Biochemist: The target is small ribosomal subunit protein bS18, from Bacteria.
Target sequence: MKKQRTNRSRRHSTPESRRRVDINAEAIDFRNTDLLRKFTTESGRILPRRITGMPAKLHRKLTQEIKRARNLLLLK
Starting binder: GPMKPENLTPKNRIFYRNYRREYLIIRRRAAREGLSAEELDDALSDAAWDAAEAAGTDDAYDIQDLVDRELQ

Computed backbone of the complex, before any changes:
Amino acid sequence: MKKQRTNRSRRHSTPESRRRVDINAEAIDFRNTDLLRKFTTESGRILPRRITGMPAKLHRKLTQEIKRARNLLLLK
Amino acid sequence: GPMKPENLTPKNRIFYRNYRREYLIIRRRAAREGLSAEELDDALSDAAWDAAEAAGTDDAYDIQDLVDRELQ
Repeated sequence: MKKQRTNRSRRHSTPESRRRVDINAEAIDFRNTDLLRKFTTESGRILPRRITGMPAKLHRKLTQEIKRARNLLLLK
Repeated sequence: GPMKPENLTPKNRIFYRNYRREYLIIRRRAAREGLSAEELDDALSDAAWDAAEAAGTDDAYDIQDLVDRELQ
């Protein structure tokens, strides 16, 4: 999947950090809305796991905290 | 309360039907290939989020939990 046979050095300019998210589970909290917003689209939808690079367990917590923040009107 | 099949929105019903089939396929493959519990969880999560993205919903884990309750 990631092996490009014809790719020049010109990939997306996206930082490598987006592919491997080094996020402490403790930081994923409904009060930390600045962090939570980094894992939503412009429309507010939660980014899927294949985009965030998180293990399913961590991504499940992220989803729970985003939904909690929405319910408390801390996120749109 | 927990999500039930009869109370699903139309989007989530389509998602639920498609994911339920993928769940069974993935579980059979996991048994055949000897996937760890973590590898299985990641695979099921990916299938759920693919279905949720196609349906335009953030309910992937809610539907995954529903299917787990029904089929385990």
Every pose and outcome here is computed: a structure prediction model's view of the interface, not an assay, settles how each candidate fares. The first candidate carries two substitutions, P5L in a loop and D42M on helix 2. What consequence do they have for predicted binding to the target?

Structural biologist: Predicted binding becomes much stronger, so both substitutions carry forward into the reference. The binder's D42 packs on the target's R49, and its side chain hydrogen-bonds to the backbone of A56. M42 keeps the packing but loses that bond. Nearby, the binder's D41 gains a salt bridge with R49 while D46 gives one up. Position 5 has no steady contact before or after. The contacts don't clearly explain so large a gain, and the pair can't be split.

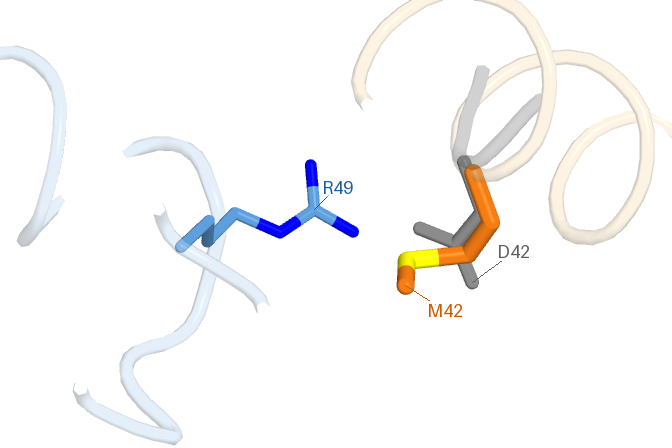
Close-up of D42M, with the old side chain gray, the new one orange and the target's R49 blue. The close-ups each come from a single predicted structure, whose polar contacts are dashed; the text counts only contacts that most of the models share.

Biochemist: Next, D58M in the loop before helix 3, together with Y61F on that helix. Relative to the reference, is this candidate predicted to be a tighter or a looser binder?

Structural biologist: Much looser, by prediction, so the reference stands. D58 is busy there: it packs on the target's R45 and I46, its side chain bonds to the backbone of I46 and forms a salt bridge with R70, and its own backbone bonds to K67. Y61 hydrogen-bonds to H59 and packs on H59, R60 and T63. The model can't place the variant reliably, so no new contacts can be read. M58 lacks the acid's charge and F61 lacks the tyrosine's hydroxyl, but the shares of blame are unknown.

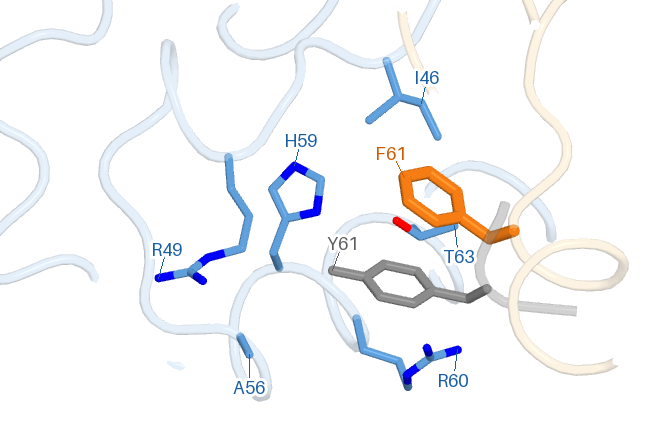
Close-up of Y61F with the target's I46, R49, A56, H59, R60 and T63.

Biochemist: Take position 58 alone, then. Say whether D58N raises predicted binding.

Structural biologist: It doesn't; predicted binding drops, and D58 stays. N58 remains near the target's G44, R45, I46, K67 and R70, but only in glancing contact. Asparagine is about the same size as aspartate, so the missing negative charge is the likely problem beside so many basic residues.

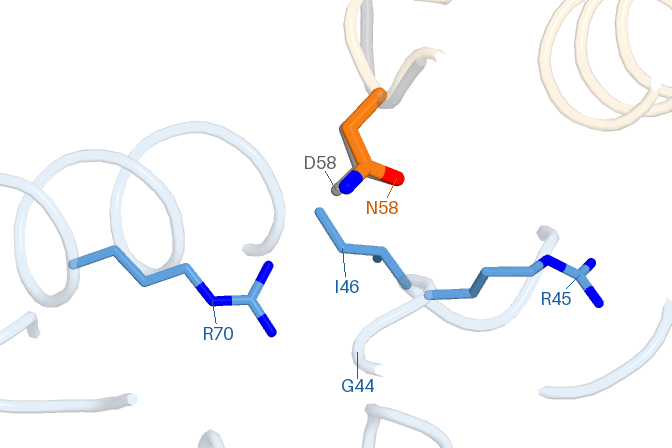
Close-up of D58N with the target's G44, R45, I46 and R70.

Biochemist: Now D46I on helix 2 with D59Q in the loop. If both were made, would predicted binding suffer?

Structural biologist: Yes, severely, and neither is kept. In the reference, the binder's D46 forms a salt bridge with the target's R50, and D59 forms one with K67. The variant has no dependable pose to compare. Both replacements are uncharged, which probably costs attraction to those basic residues, though the pair doesn't show which loss matters more.

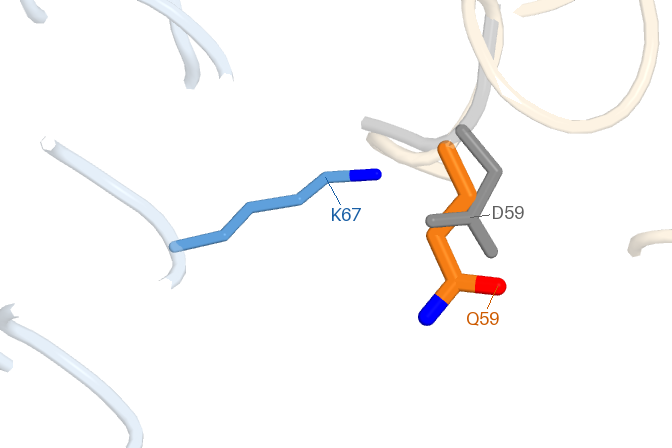
Close-up of D59Q with the target's K67.

Biochemist: The same two positions again, with D46Q and D59G. Does this pair weaken the predicted interaction between binder and target?

Structural biologist: Yes, by a large margin, so the reference is unchanged. The same two salt bridges are at stake, D46 with R50 and D59 with K67, and again the model settles on no trustworthy pose. Glutamine is polar and glycine has no side chain, yet neither carries a charge. That fits the previous pair, but still doesn't separate the two positions.

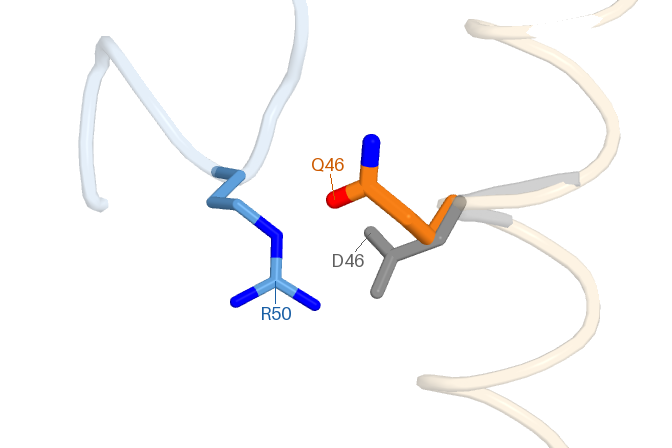
Close-up of D46Q with the target's R50.

Biochemist: I'm tempted to drop E53L, on helix 2, from the panel. Would that mean missing a better predicted binder?

Structural biologist: No, drop it; predicted binding declines. E53 forms a salt bridge with the target's R45. L53 still packs on R45, but the ionic contact is gone, and the backbone bond from the binder's D58 to K67 disappears too. Greasy contact with an arginine is probably a poor trade for opposite charge.

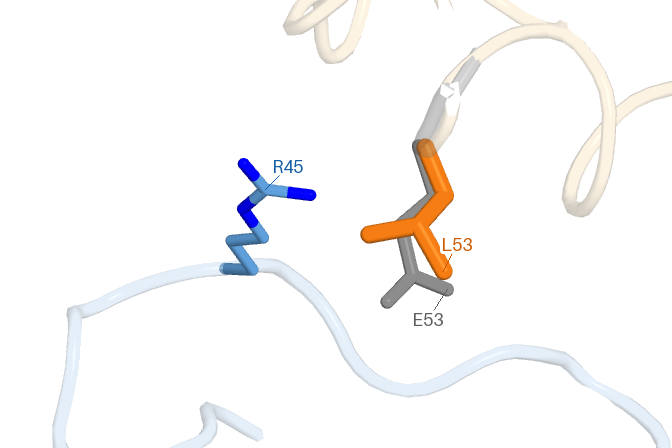
Close-up of E53L with the target's R45.

Biochemist: Back to the loop, with D58H. What consequence does it have for predicted binding?

Structural biologist: Predicted binding becomes weaker, and D58 stays. H58 packs on the target's R45 but loses the contacts D58 makes with I46, K67 and R70. The binder's W49 picks up a hydrogen bond to the backbone of I46, which evidently doesn't compensate. Histidine can't supply a negative charge, the likely shortfall here.

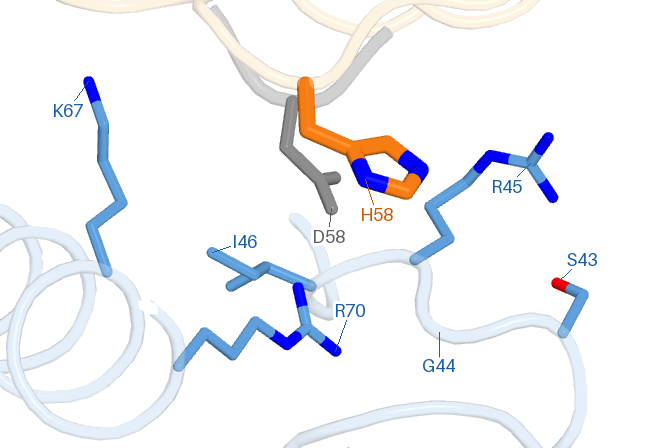
Close-up of D58H with the target's S43, G44, R45, I46, K67 and R70.

Biochemist: And D58M without the change at Y61? Relative to the reference, is it predicted to be tighter or looser?

Structural biologist: Looser, by prediction, so it isn't adopted. M58 packs on the target's R70 and loses the rest of D58's network, salt bridge included. The binder's M42 and D46 gain packing on R50. Once more, an uncharged side chain probably can't stand in for the acid. The fall is smaller than when Y61F came along, which hints that the tyrosine's hydroxyl matters too, without proving it.

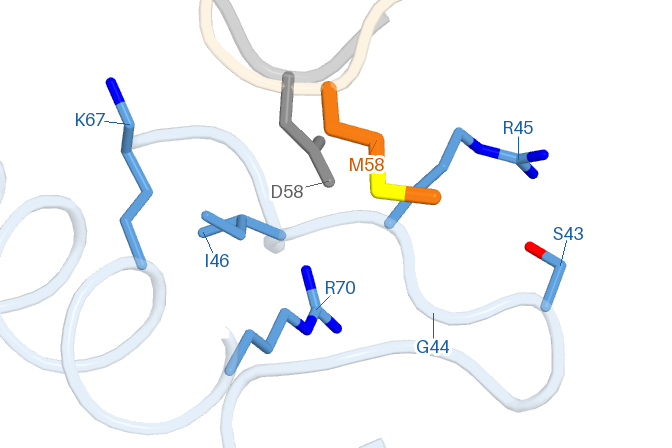
Close-up of D58M with the target's S43, G44, R45, I46, K67 and R70.

Biochemist: One residue earlier in the loop, T57S. Say whether it raises predicted binding.

Structural biologist: It does, and S57 joins the reference. T57 has no steady contact with the target; S57 makes a hydrogen bond to R45 through its own backbone. Serine keeps the hydroxyl but is smaller, which may let the loop come closer.

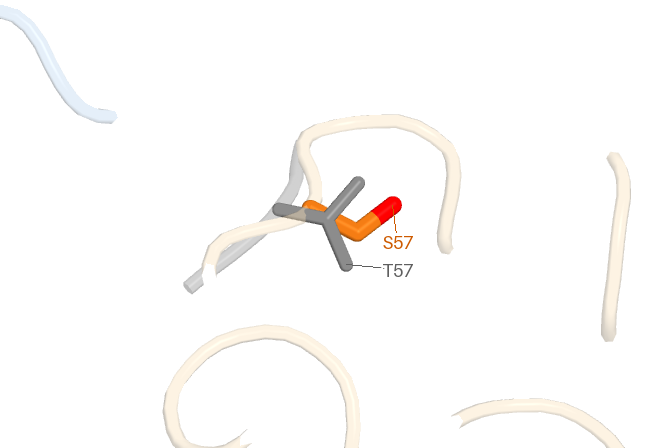
Close-up of T57S, with no target residue near enough to be drawn.

Biochemist: On helix 2, D46Q with W49Q. If both were made, would predicted binding suffer?

Structural biologist: Yes, badly, and both original residues remain. D46 packs on the target's R50 and forms a salt bridge with it, while W49 packs on I46, P48 and H59. No confident placement emerges for the variant. The pair gives up an acid and a broad aromatic surface, both plausible losses, but it can't apportion them.

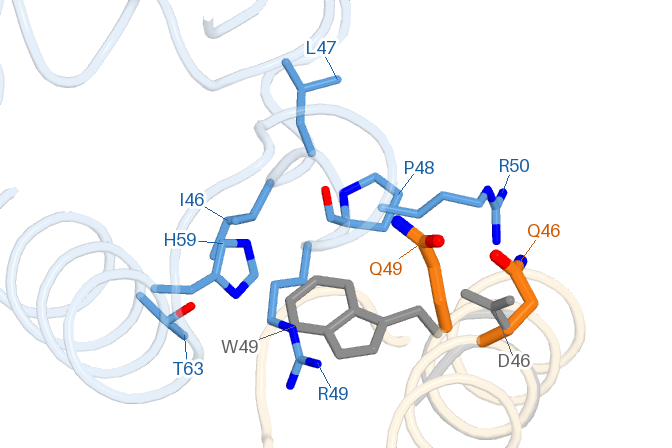
Close-up of W49Q and D46Q with the target's I46, L47, P48, R49, R50, H59 and T63.

Biochemist: Further along helix 2 is a small residue. Does A52L weaken the predicted interaction?

Structural biologist: Yes, heavily, so A52 stays. Its backbone hydrogen-bonds to the target's R45. With L52, only slight contact with R45 remains, the whole pose shifts, and D58's backbone bond to K67 is lost. Leucine's extra bulk probably prevents the close approach that alanine allows.

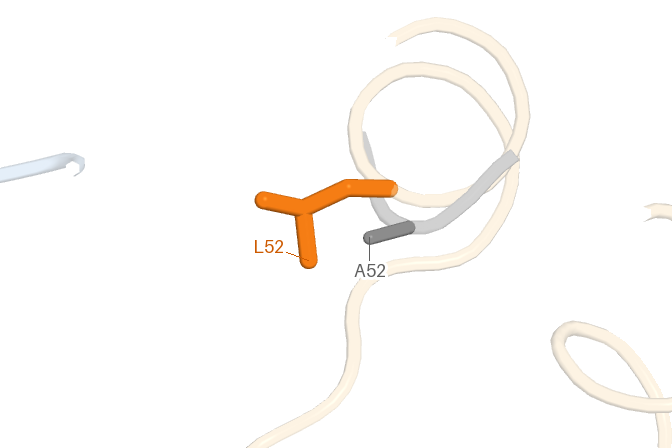
Close-up of A52L, with no target residue near enough to be drawn.

Biochemist: I'm tempted to drop D65Q, on helix 3. Would that mean missing a better predicted binder?

Structural biologist: No, drop it; predicted binding falls sharply. D65 forms a salt bridge with the target's R60, and Q65 only grazes that arginine. The binder's D50 gains a salt bridge with R50, but that doesn't rescue the candidate. Glutamine is polar yet neutral, so lost charge is the likely reason.

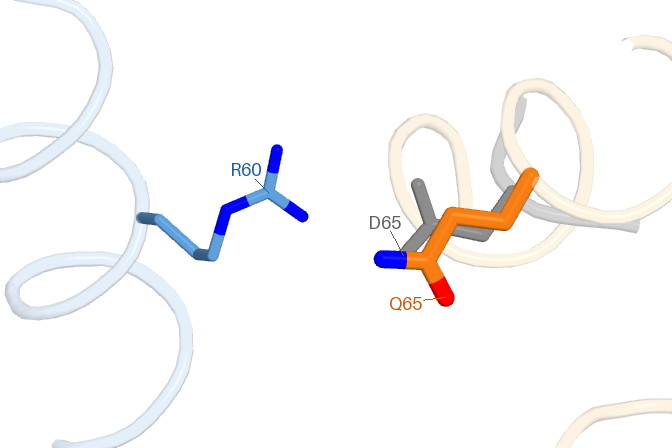
Close-up of D65Q with the target's R60.

Biochemist: What consequence does S45W, on helix 2, have for predicted binding?

Structural biologist: Predicted binding becomes far weaker, and S45 is retained. The serine makes only slight contact with the target's R49, so little is lost directly. The model finds no reliable pose with W45, perhaps because so large a side chain is hard to fit there.

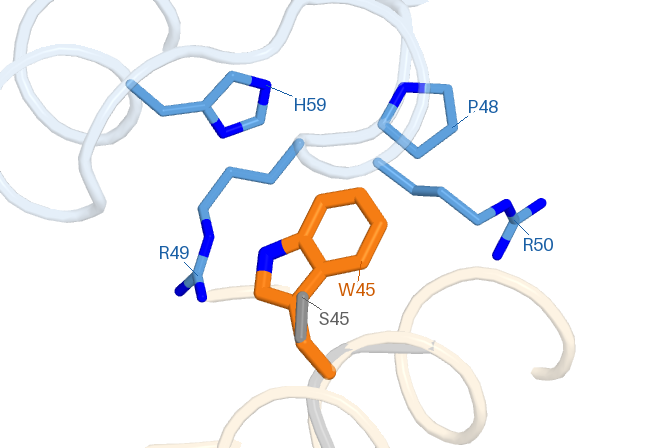
Close-up of S45W with the target's P48, R49, R50 and H59.

Biochemist: Nearby on the same helix, D41N. Is it predicted to be tighter or looser than the reference?

Structural biologist: Much looser, by prediction, so D41 stays. D41 forms a salt bridge with the target's R49; N41 has no steady contact, and the pose shifts. The two side chains are similar in size, which points to the missing charge.

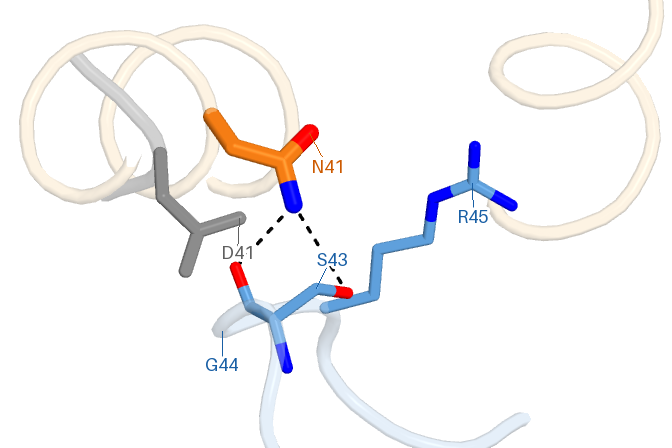
Close-up of D41N with the target's S43, G44 and R45.

Biochemist: Returning to helix 3, say whether D65Y raises predicted binding.

Structural biologist: It doesn't; it lowers it, and D65 is kept. The salt bridge with the target's R60 goes, and Y65 finds no steady contact in its place. D50 gains a salt bridge with R50 and D58 packs on R45, without making up the difference. As with glutamine, the probable fault is the absent negative charge.

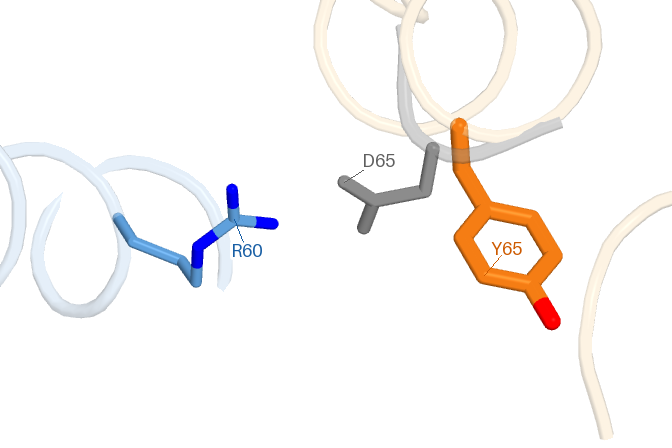
Close-up of D65Y with the target's R60.

Biochemist: If D41A were made on helix 2, would predicted binding suffer?

Structural biologist: Yes, by a wide margin, so the reference holds. A41 can't form D41's salt bridge with the target's R49 and makes no steady contact of its own. Asparagine and alanine both remove the charge here, and both are predicted to be costly.

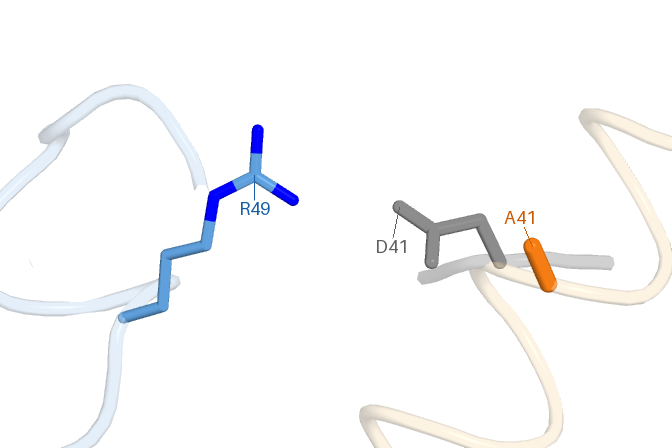
Close-up of D41A with the target's R49.

Biochemist: Position 45 again, now S45E. Does it weaken the predicted interaction?

Structural biologist: No, the predicted interaction tightens, and E45 enters the reference. Where S45 made only slight contact, E45 forms a salt bridge with the target's R49. D41 loses its own bridge to R49, while D50 gains one with R50. An acid within reach of R49 is a plausible reason for the gain.

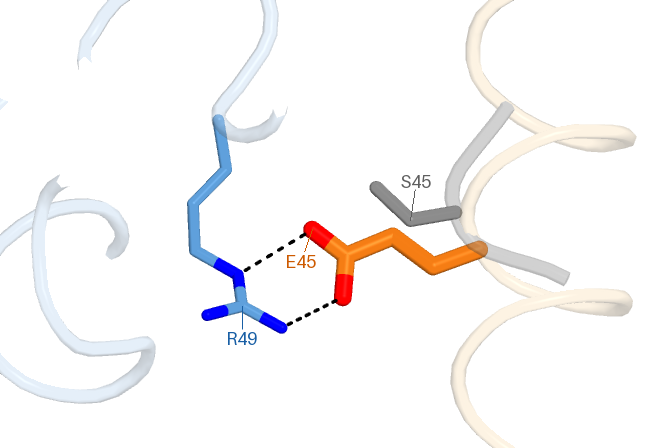
Close-up of S45E with the target's R49.

Biochemist: I'm tempted to drop M42N, also on helix 2. Would that mean missing a better predicted binder?

Structural biologist: No, it is predicted to bind about the same, so M42 stays. M42 has no steady target contact in this reference, whereas N42 hydrogen-bonds to the target's R49. The contacts don't explain why that brings no gain; perhaps E45 already satisfies the arginine.

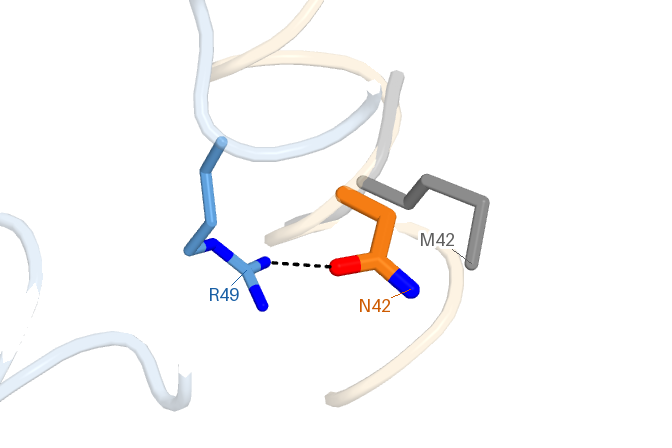
Close-up of M42N with the target's R49.

Biochemist: Then M42N combined with E45A. What consequence does the pair have for predicted binding?

Structural biologist: Predicted binding becomes far weaker, and neither is adopted. N42 packs on the target's R49 and bonds to the backbone of A56, but A45 keeps only faint contact with R49 and A56. D46 swaps its salt bridge from R50 to R49, and Q64 gains a hydrogen bond to R60. Since M42N alone is flat, losing E45's charge is the likelier cause, though the two may interact.

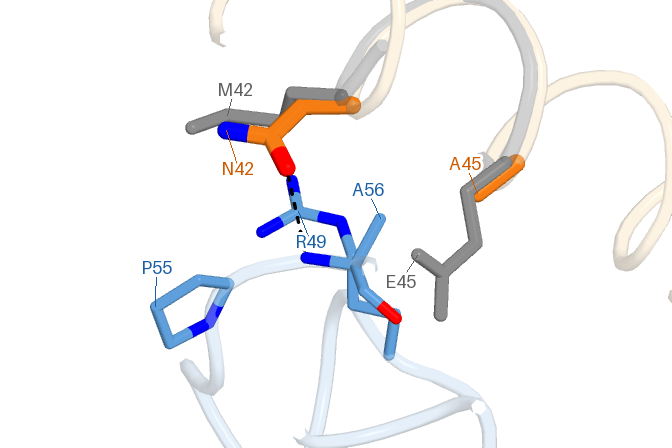
Close-up of M42N and E45A with the target's R49, P55 and A56.

Biochemist: So which design stands as the overall best?

Structural biologist: The one carrying P5L, D42M, S45E and T57S, predicted to be far better than the start.
Best design: GPMKLENLTPKNRIFYRNYRREYLIIRRRAAREGLSAEELDMALEDAAWDAAEAAGSDDAYDIQDLVDRELQ

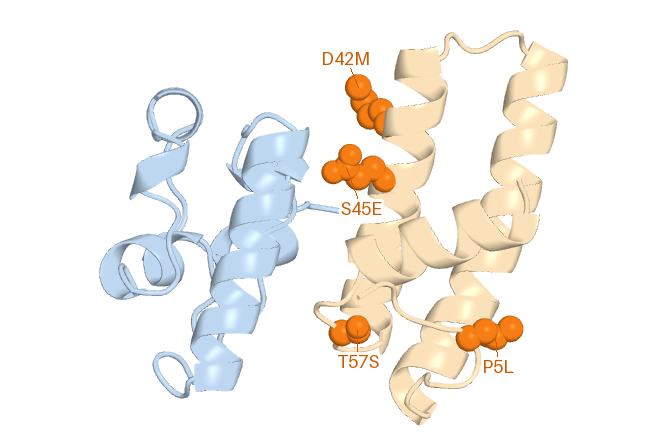
The whole final complex, target pale blue and binder pale orange, with the side chains that differ from the start as orange spheres.

Biochemist: What does this target want from a binder?

Structural biologist: The predictions favor acids facing its basic residues. In the best design, E45 pairs with the target's R49, D46 and D50 with R50, D59 and D62 with K67, and D65 with R60. D58 does most: it reaches R70, I46 and K67, and asparagine, histidine and methionine all fare worse there. Neutral replacements also fare worse at D65, at E53, and at D41 before E45 takes over R49. D46 and D59 were changed only in pairs, so their separate weights are unknown, and D50 and D62 were never tested.

Between the charges, W49 supplies an aromatic surface for I46, P48 and H59, and Y61 offers a ring and a hydroxyl to H59, R60 and T63. Keeping both looks prudent, though neither was tested alone. Position 52 favors small alanine over leucine, and 57 favors serine over threonine. Position 42 tolerates methionine or asparagine. What to avoid, on these predictions, is neutralizing the acids that meet arginine or lysine, or placing bulk at 45 or 52.